# Swapping side chains in a nanobody against an ArsR-family regulator

The target is an ArsR-family transcriptional regulator from Desulfovibrio vulgaris, and the binder is a 119-residue nanobody. All structures and binding effects here are model predictions, not experimental findings.

Target sequence: MDTTTQHIEKQAQLFKALGHPSRLRMVHFLKGGARCVCELQELIGSDMSTVSRHLSVLKNAKIVKDEKKGTNVYYSLALPCLSAFLECTYDTPFRRKCCVESMGIANGNQEVEG

Starting nanobody: EVQLVESGGGLVQPGGSLRLSCAASGFDFEYYSMSWVRQAPGKGLEWVSYIRFSGKTTNYADSVKGRFTISRDNSKNTLYLQMNSLRAEDTASYYCARISSYDGKVTVWGQGTLVTVSS

Numbering is sequential along each chain, not an antibody scheme. The nanobody's CDR1 and CDR2 sit against a helical patch that includes target Phe29, Glu39, Glu42 and Leu43, while CDR3 reaches strands bearing target Glu67, Lys69 and Tyr74. Every swap is in the nanobody and is made on the baseline, the best design so far.

## Design 1

Arg52 forms a salt bridge with target Glu42, Phe53 rests on the helical patch, and Tyr102 lies against the strands. How do R52I, F53L and Y102F together affect the bound state?

Result: It is predicted to be greatly destabilised, with no reliable pose. Lost polar bonds or poorer packing could be responsible.

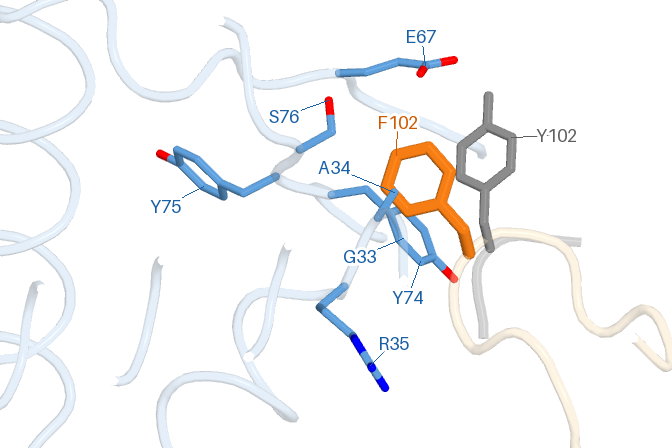
Y102F overlaid on the earlier pose near target Glu67 and Tyr74, with the old side chain gray, the new one orange and the target blue. Dashes in these pictures mark polar contacts in a single prediction; the text goes by what most predictions agree on, which may be fewer bonds.

## Design 2

Ser54 in CDR2 hydrogen-bonds to target Glu42. How does S54D change affinity?

Result: It is predicted to fall sharply, and the model cannot place the binder confidently. Aspartate probably repels the glutamate that serine bonded to.

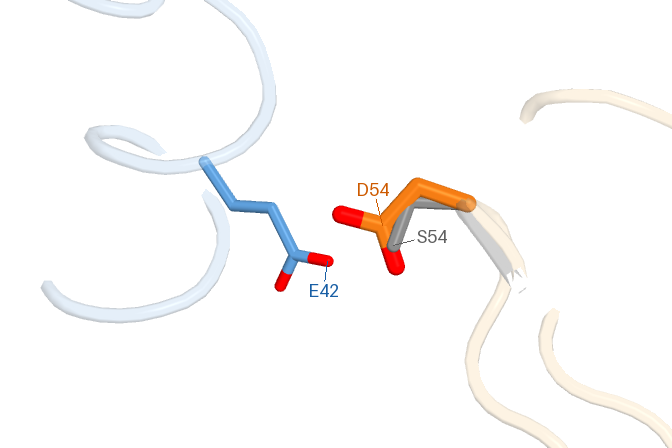
S54D overlaid on the earlier pose beside target Glu42.

## Design 3

Asp28 in CDR1 forms a salt bridge with target Lys31. Is D28W a help, a hindrance or neither?

Result: Neither, by prediction. Tryptophan lies against target Tyr90 instead, perhaps offsetting the lost bridge.

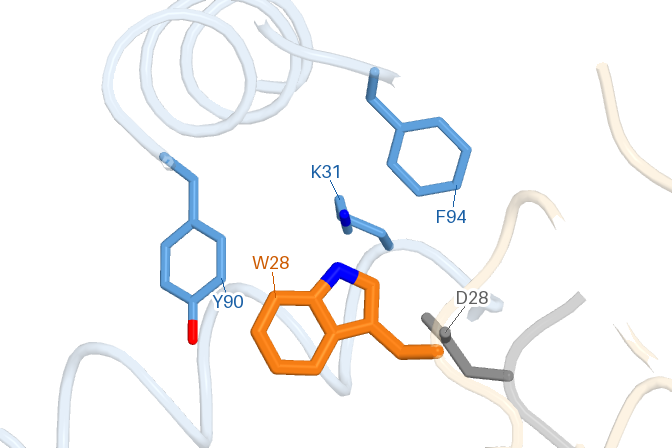
D28W with target Lys31, Tyr90 and Phe94.

## Design 4

Tyr32 touches target Gly32, and Ser101 hydrogen-bonds to target Ala34 and Glu39. Phe53 and Tyr102 pack on the helices and strands respectively. What do Y32R, F53Y, S101V and Y102R do to complex formation?

Result: It is predicted to be strongly disfavoured. No dependable pose emerges, and no single swap can be blamed.

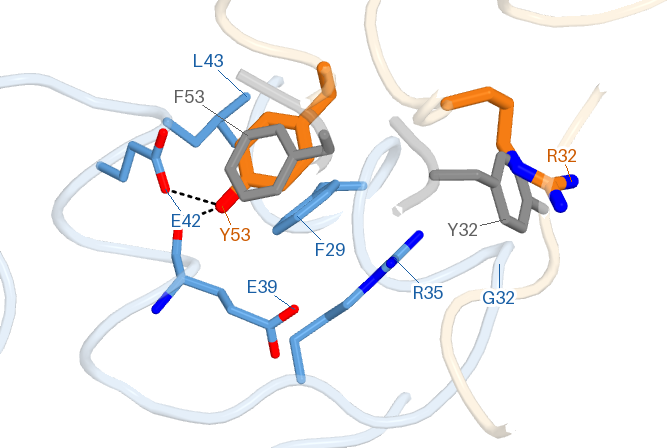
F53Y and Y32R with target Phe29, Gly32, Glu39 and Glu42.

## Design 5

Phe53 in CDR2 packs against target Phe29, Glu39, Glu42 and Leu43. What is the binding outcome of F53K?

Result: Predicted binding is severely impaired, with no settled pose. Despite the nearby glutamates, this spot seems to need a hydrophobic ring more than a positive charge.

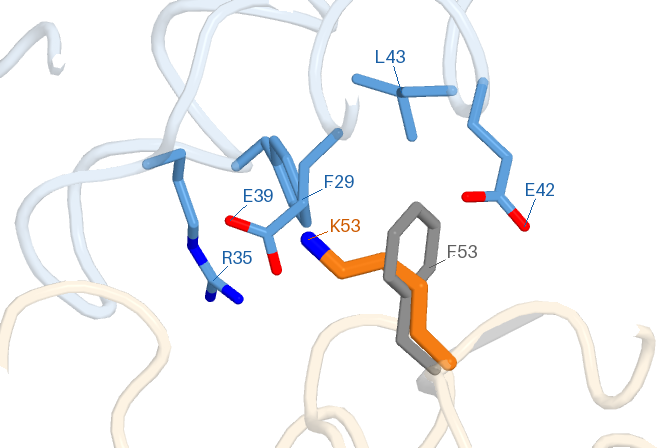
F53K overlaid on the earlier pose among target Phe29, Glu39, Glu42 and Leu43.

## Design 6

Gly104 in CDR3 makes no steady target contact. Where does G104K stand relative to the baseline?

Result: Ahead in predicted binding, so it becomes the baseline. Lysine makes no steady contact either, which leaves the gain unexplained by contacts.

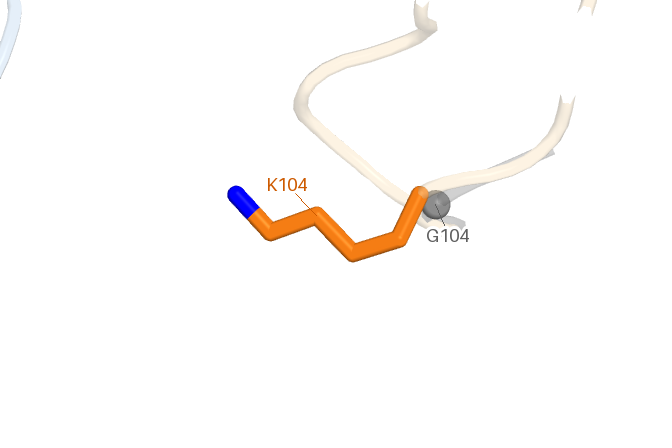
G104K, with no target residue close enough to draw.

## Design 7

Lys56 in CDR2 leans on target Glu42. How does K56R affect the bound state?

Result: Its predicted stability is essentially unaltered, and the baseline stays. Arginine, also long and positive, makes the same contact.

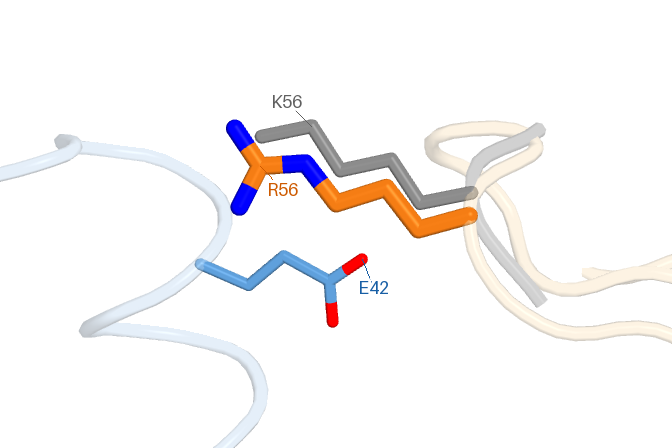
K56R beside target Glu42.

## Design 8

Asp28 now only grazes target Lys31, while Arg52 and Lys56 both meet target Glu42. How do D28W, R52K and K56Y change affinity?

Result: They are predicted to lower it. Trp28 touches target His28 and Tyr90, Lys52 keeps the salt bridge, and Tyr56 rests on target Glu42. D28W alone was neutral earlier, which casts suspicion on the CDR2 swaps, though the contacts show no clear fault.

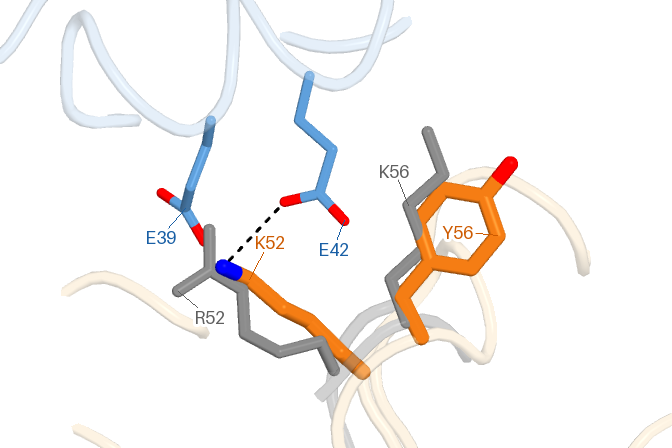
R52K and K56Y with target Glu39 and Glu42.

## Design 9

Ser101 in CDR3 hydrogen-bonds to target Glu39. Does S101N help binding, hinder it or do neither?

Result: It is a major hindrance in the model. Asparagine keeps the bond, but neighbouring Tyr102 loses its packing on target Glu67 and its backbone bond to target Lys69. The larger side chain may push the loop out of position.

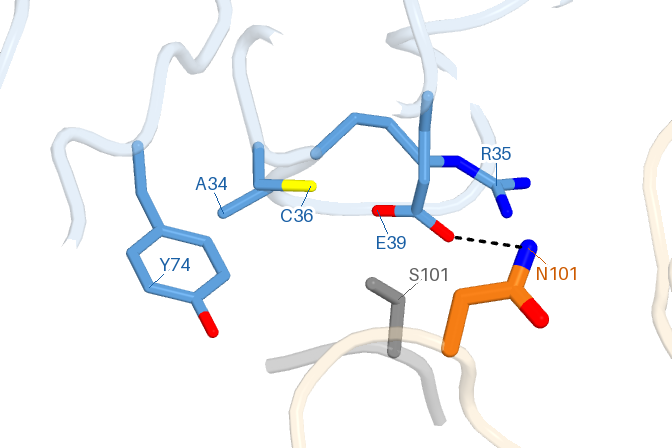
S101N with target Arg35, Glu39 and Tyr74.

## Design 10

Tyr31 packs on target His28 and Phe29, and Tyr32 on target Gly32. Phe53 and Tyr102 hold their original contacts. What do Y31L, Y32I, F53I and Y102A do to complex formation?

Result: It is predicted to be heavily disfavoured, leaving no trustworthy pose. Removing four aromatic rings probably strips away too much packing surface.

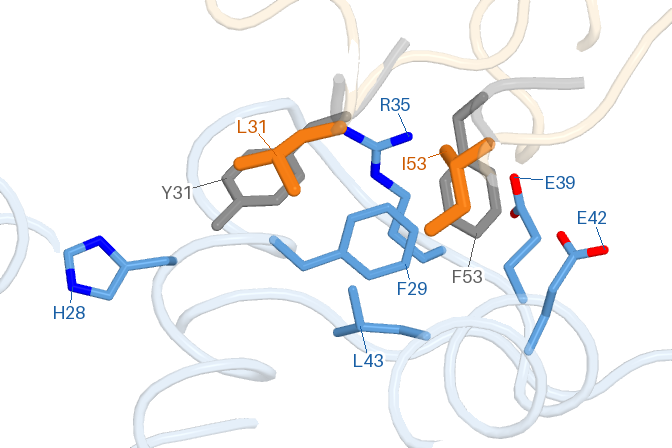
F53I and Y31L with target His28, Phe29 and Leu43.

## Design 11

Tyr31 and Tyr32 rest on target His28, Phe29 and Gly32, and Lys56 on target Glu42. What is the binding outcome of Y31F, Y32F and K56R?

Result: Predicted binding improves, and all three carry forward. The old contacts persist, Phe31 also reaches target Leu43, and binder Glu30 gains a salt bridge to target Arg25. The rings apparently manage without their hydroxyls, though no one swap can be credited.

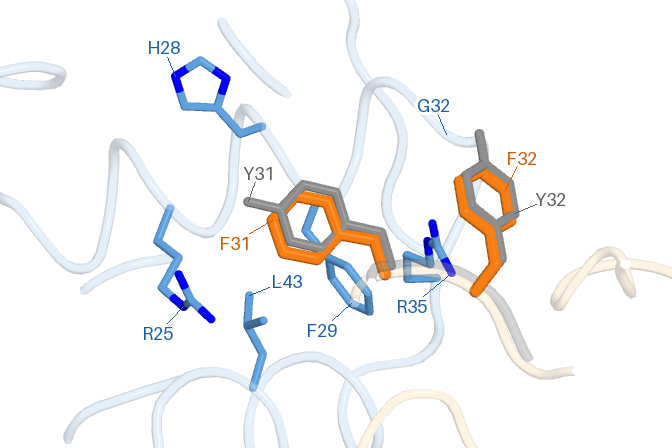
Y31F and Y32F with target His28, Phe29, Gly32 and Leu43.

## Design 12

Tyr102 in CDR3 packs on target Ala34, Glu67, Lys69 and Tyr74, hydrogen-bonding to Glu67 and, through the backbone, Lys69. Where does Y102N stand against the baseline?

Result: Far behind in predicted binding. Asparagine only brushes target Ala34, and Ser101 loses its bond to target Glu39, although Arg52 gains packing on target Glu42. Asparagine looks too small to replace the ring.

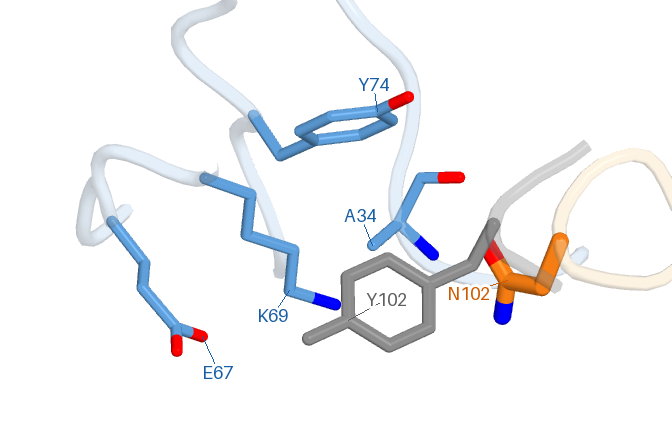
Y102N with target Ala34, Glu67, Lys69 and Tyr74.

## Design 13

Asp28 grazes target Lys31, Phe31 covers target His28, Phe29 and Leu43, and Arg52 pairs with target Glu42. How do D28E, F31Q and R52Y affect the bound state?

Result: The model finds it greatly destabilised and offers no firm pose. Polar glutamine on a largely hydrophobic patch is one possible cause.

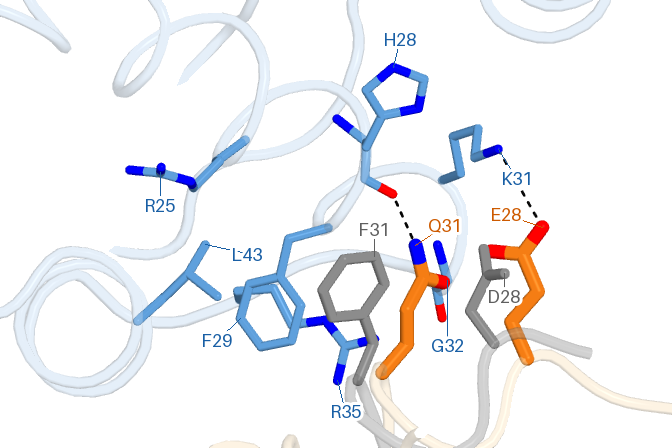
F31Q and D28E with target His28, Phe29, Lys31 and Leu43.

## Design 14

Glu30 pairs with target Arg25, while Ser54 and Arg56 contact target Glu42. How do E30Y, S54R and R56N change affinity?

Result: Predicted affinity drops steeply, and the pose is uncertain. Arginine may be too bulky at 54, but the other swaps could also contribute.

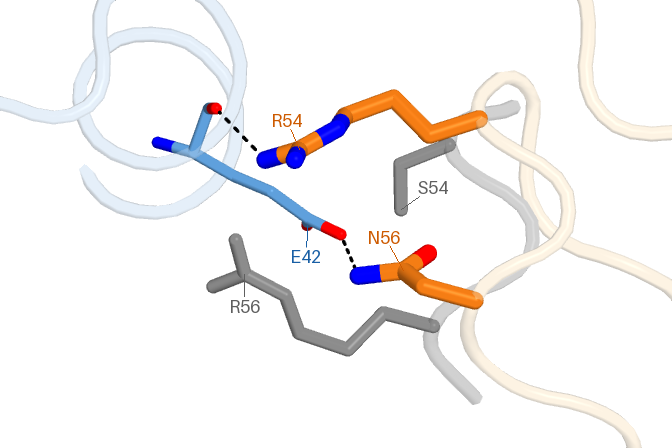
S54R and R56N beside target Glu42.

## Design 15

Arg52, Phe53 and Arg56 all meet target Glu42. Are R52G, F53M and R56A a help, a hindrance or neither?

Result: A large predicted hindrance, with no convincing pose. Losing the ring and both charges probably leaves CDR2 little to hold on with.

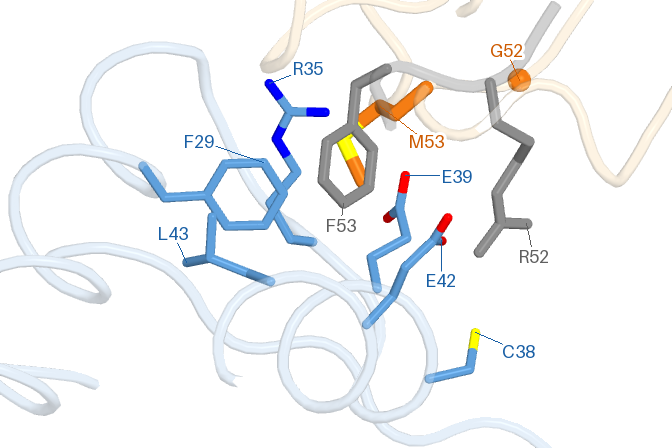
F53M and R52G with target Phe29, Glu39, Glu42 and Leu43.

## Design 16

Phe31 packs on the helical patch, Ser33 in CDR1 has no steady contact, and Arg52 and Ser54 bond to target Glu42. What do F31Y, S33H, R52N and S54T do to complex formation?

Result: It is predicted to be favoured, and all four enter the baseline. His33 packs on and hydrogen-bonds to target Glu39, Asn52 and Thr54 hydrogen-bond to target Glu42, and Tyr31 keeps the ring's contacts. The salt bridges from binder positions 30 and 52 disappear, so neither seems essential. The new histidine contact may help, but it is not tested alone.

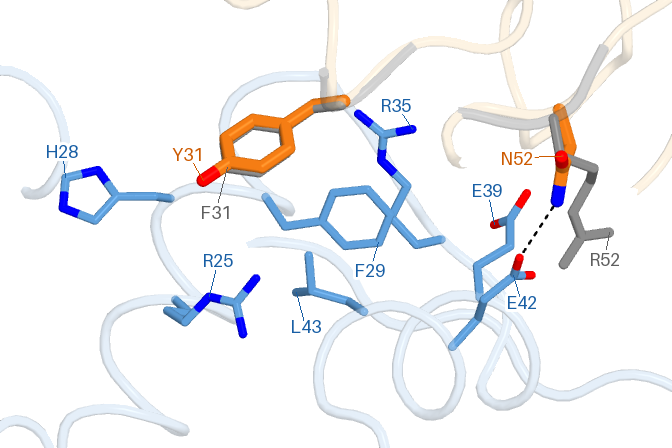
F31Y and R52N with target His28, Phe29, Glu39 and Glu42.

## Design 17

Val106 in CDR3 has no steady target contact. What is the binding outcome of V106I?

Result: Predicted binding is about unchanged, so valine stays. Isoleucine likewise has no lasting contact, which probably explains the tie.

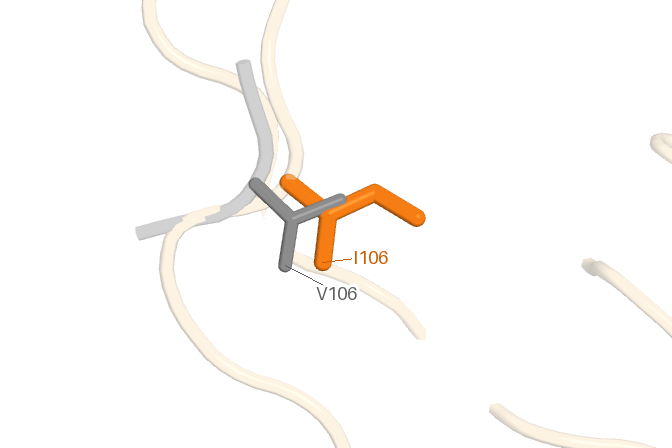
V106I, with no target residue close enough to draw.

## Design 18

Asn52 bonds to target Glu42, Phe53 covers the helical patch, and Asp103 skims target Lys69. Where do N52L, F53W and D103G leave the design relative to the baseline?

Result: Far behind in the prediction, without a credible pose. Leucine's side chain cannot hydrogen-bond and tryptophan may crowd the patch, but the effects cannot be separated.

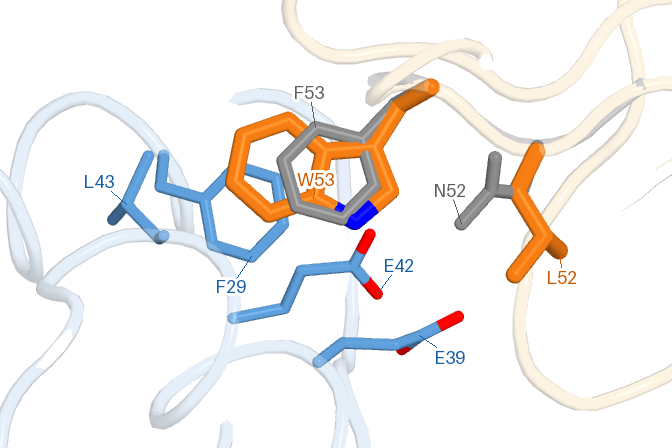
F53W and N52L overlaid on the earlier pose near target Phe29, Glu42 and Leu43.

## Design 19

Phe32 touches target Gly32, Asn52 bonds to target Glu42, and Lys104 now grazes target Glu39. How do F32P, N52I and K104R affect the bound state?

Result: It is predicted to be much less stable, with no clear pose. Proline may distort CDR1, and isoleucine gives up a hydrogen bond.

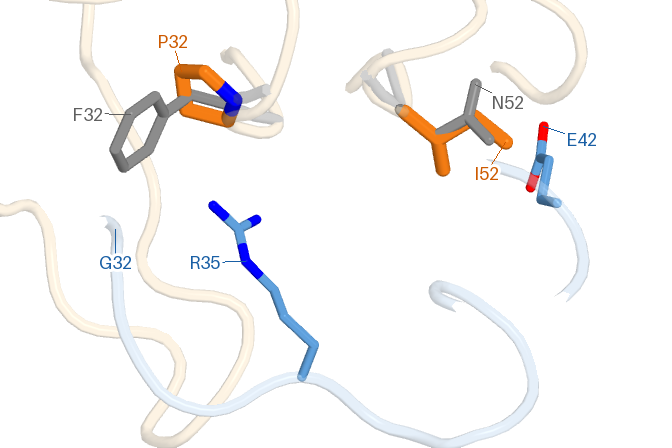
F32P and N52I overlaid on the earlier pose near target Gly32, Arg35 and Glu42.

## What the target wants

Design 16 is the best overall, with a confidently modelled interface and far better predicted binding than the start. It carries Y32F, S33H, R52N, S54T, K56R and G104K.

Final nanobody: EVQLVESGGGLVQPGGSLRLSCAASGFDFEYFHMSWVRQAPGKGLEWVSYINFTGRTTNYADSVKGRFTISRDNSKNTLYLQMNSLRAEDTASYYCARISSYDKKVTVWGQGTLVTVSS

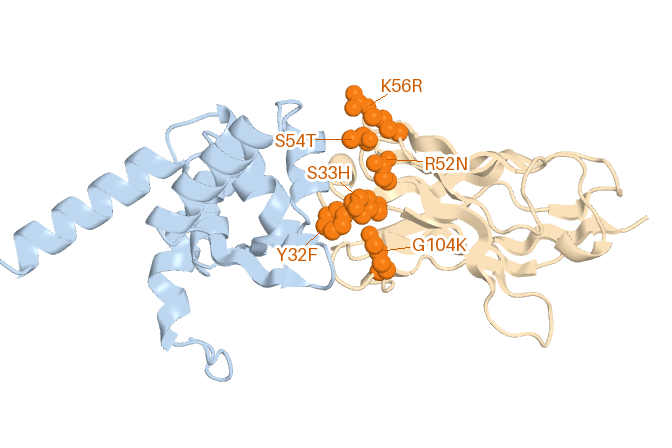
The final complex, with the target pale blue, the binder pale orange and side chains that differ from the start as orange spheres.

The predictions favour aromatic rings at four binder positions. Phe53 and a tyrosine or phenylalanine at 31 cover target Phe29 and Leu43, a ring at 32 lies over target Gly32, and Tyr102 holds the strands. Single swaps support this at 53 and 102; the evidence at 31 and 32 comes from combinations.

Around target Glu39 and Glu42, they favour hydrogen-bond donors: His33, Asn52, serine or threonine at 54, and a small Ser101. They also favour Lys104 over glycine, for reasons the contacts do not reveal. The conservative swaps at 56 and 106 make little difference, as does tryptophan at 28.

The model argues against a negative charge at 54, lysine at 53, and asparagine at 101 or 102. Every design that replaces Phe53 or puts a hydrophobic residue at 52 is predicted to bind far worse, though nearly all of these carry other swaps too.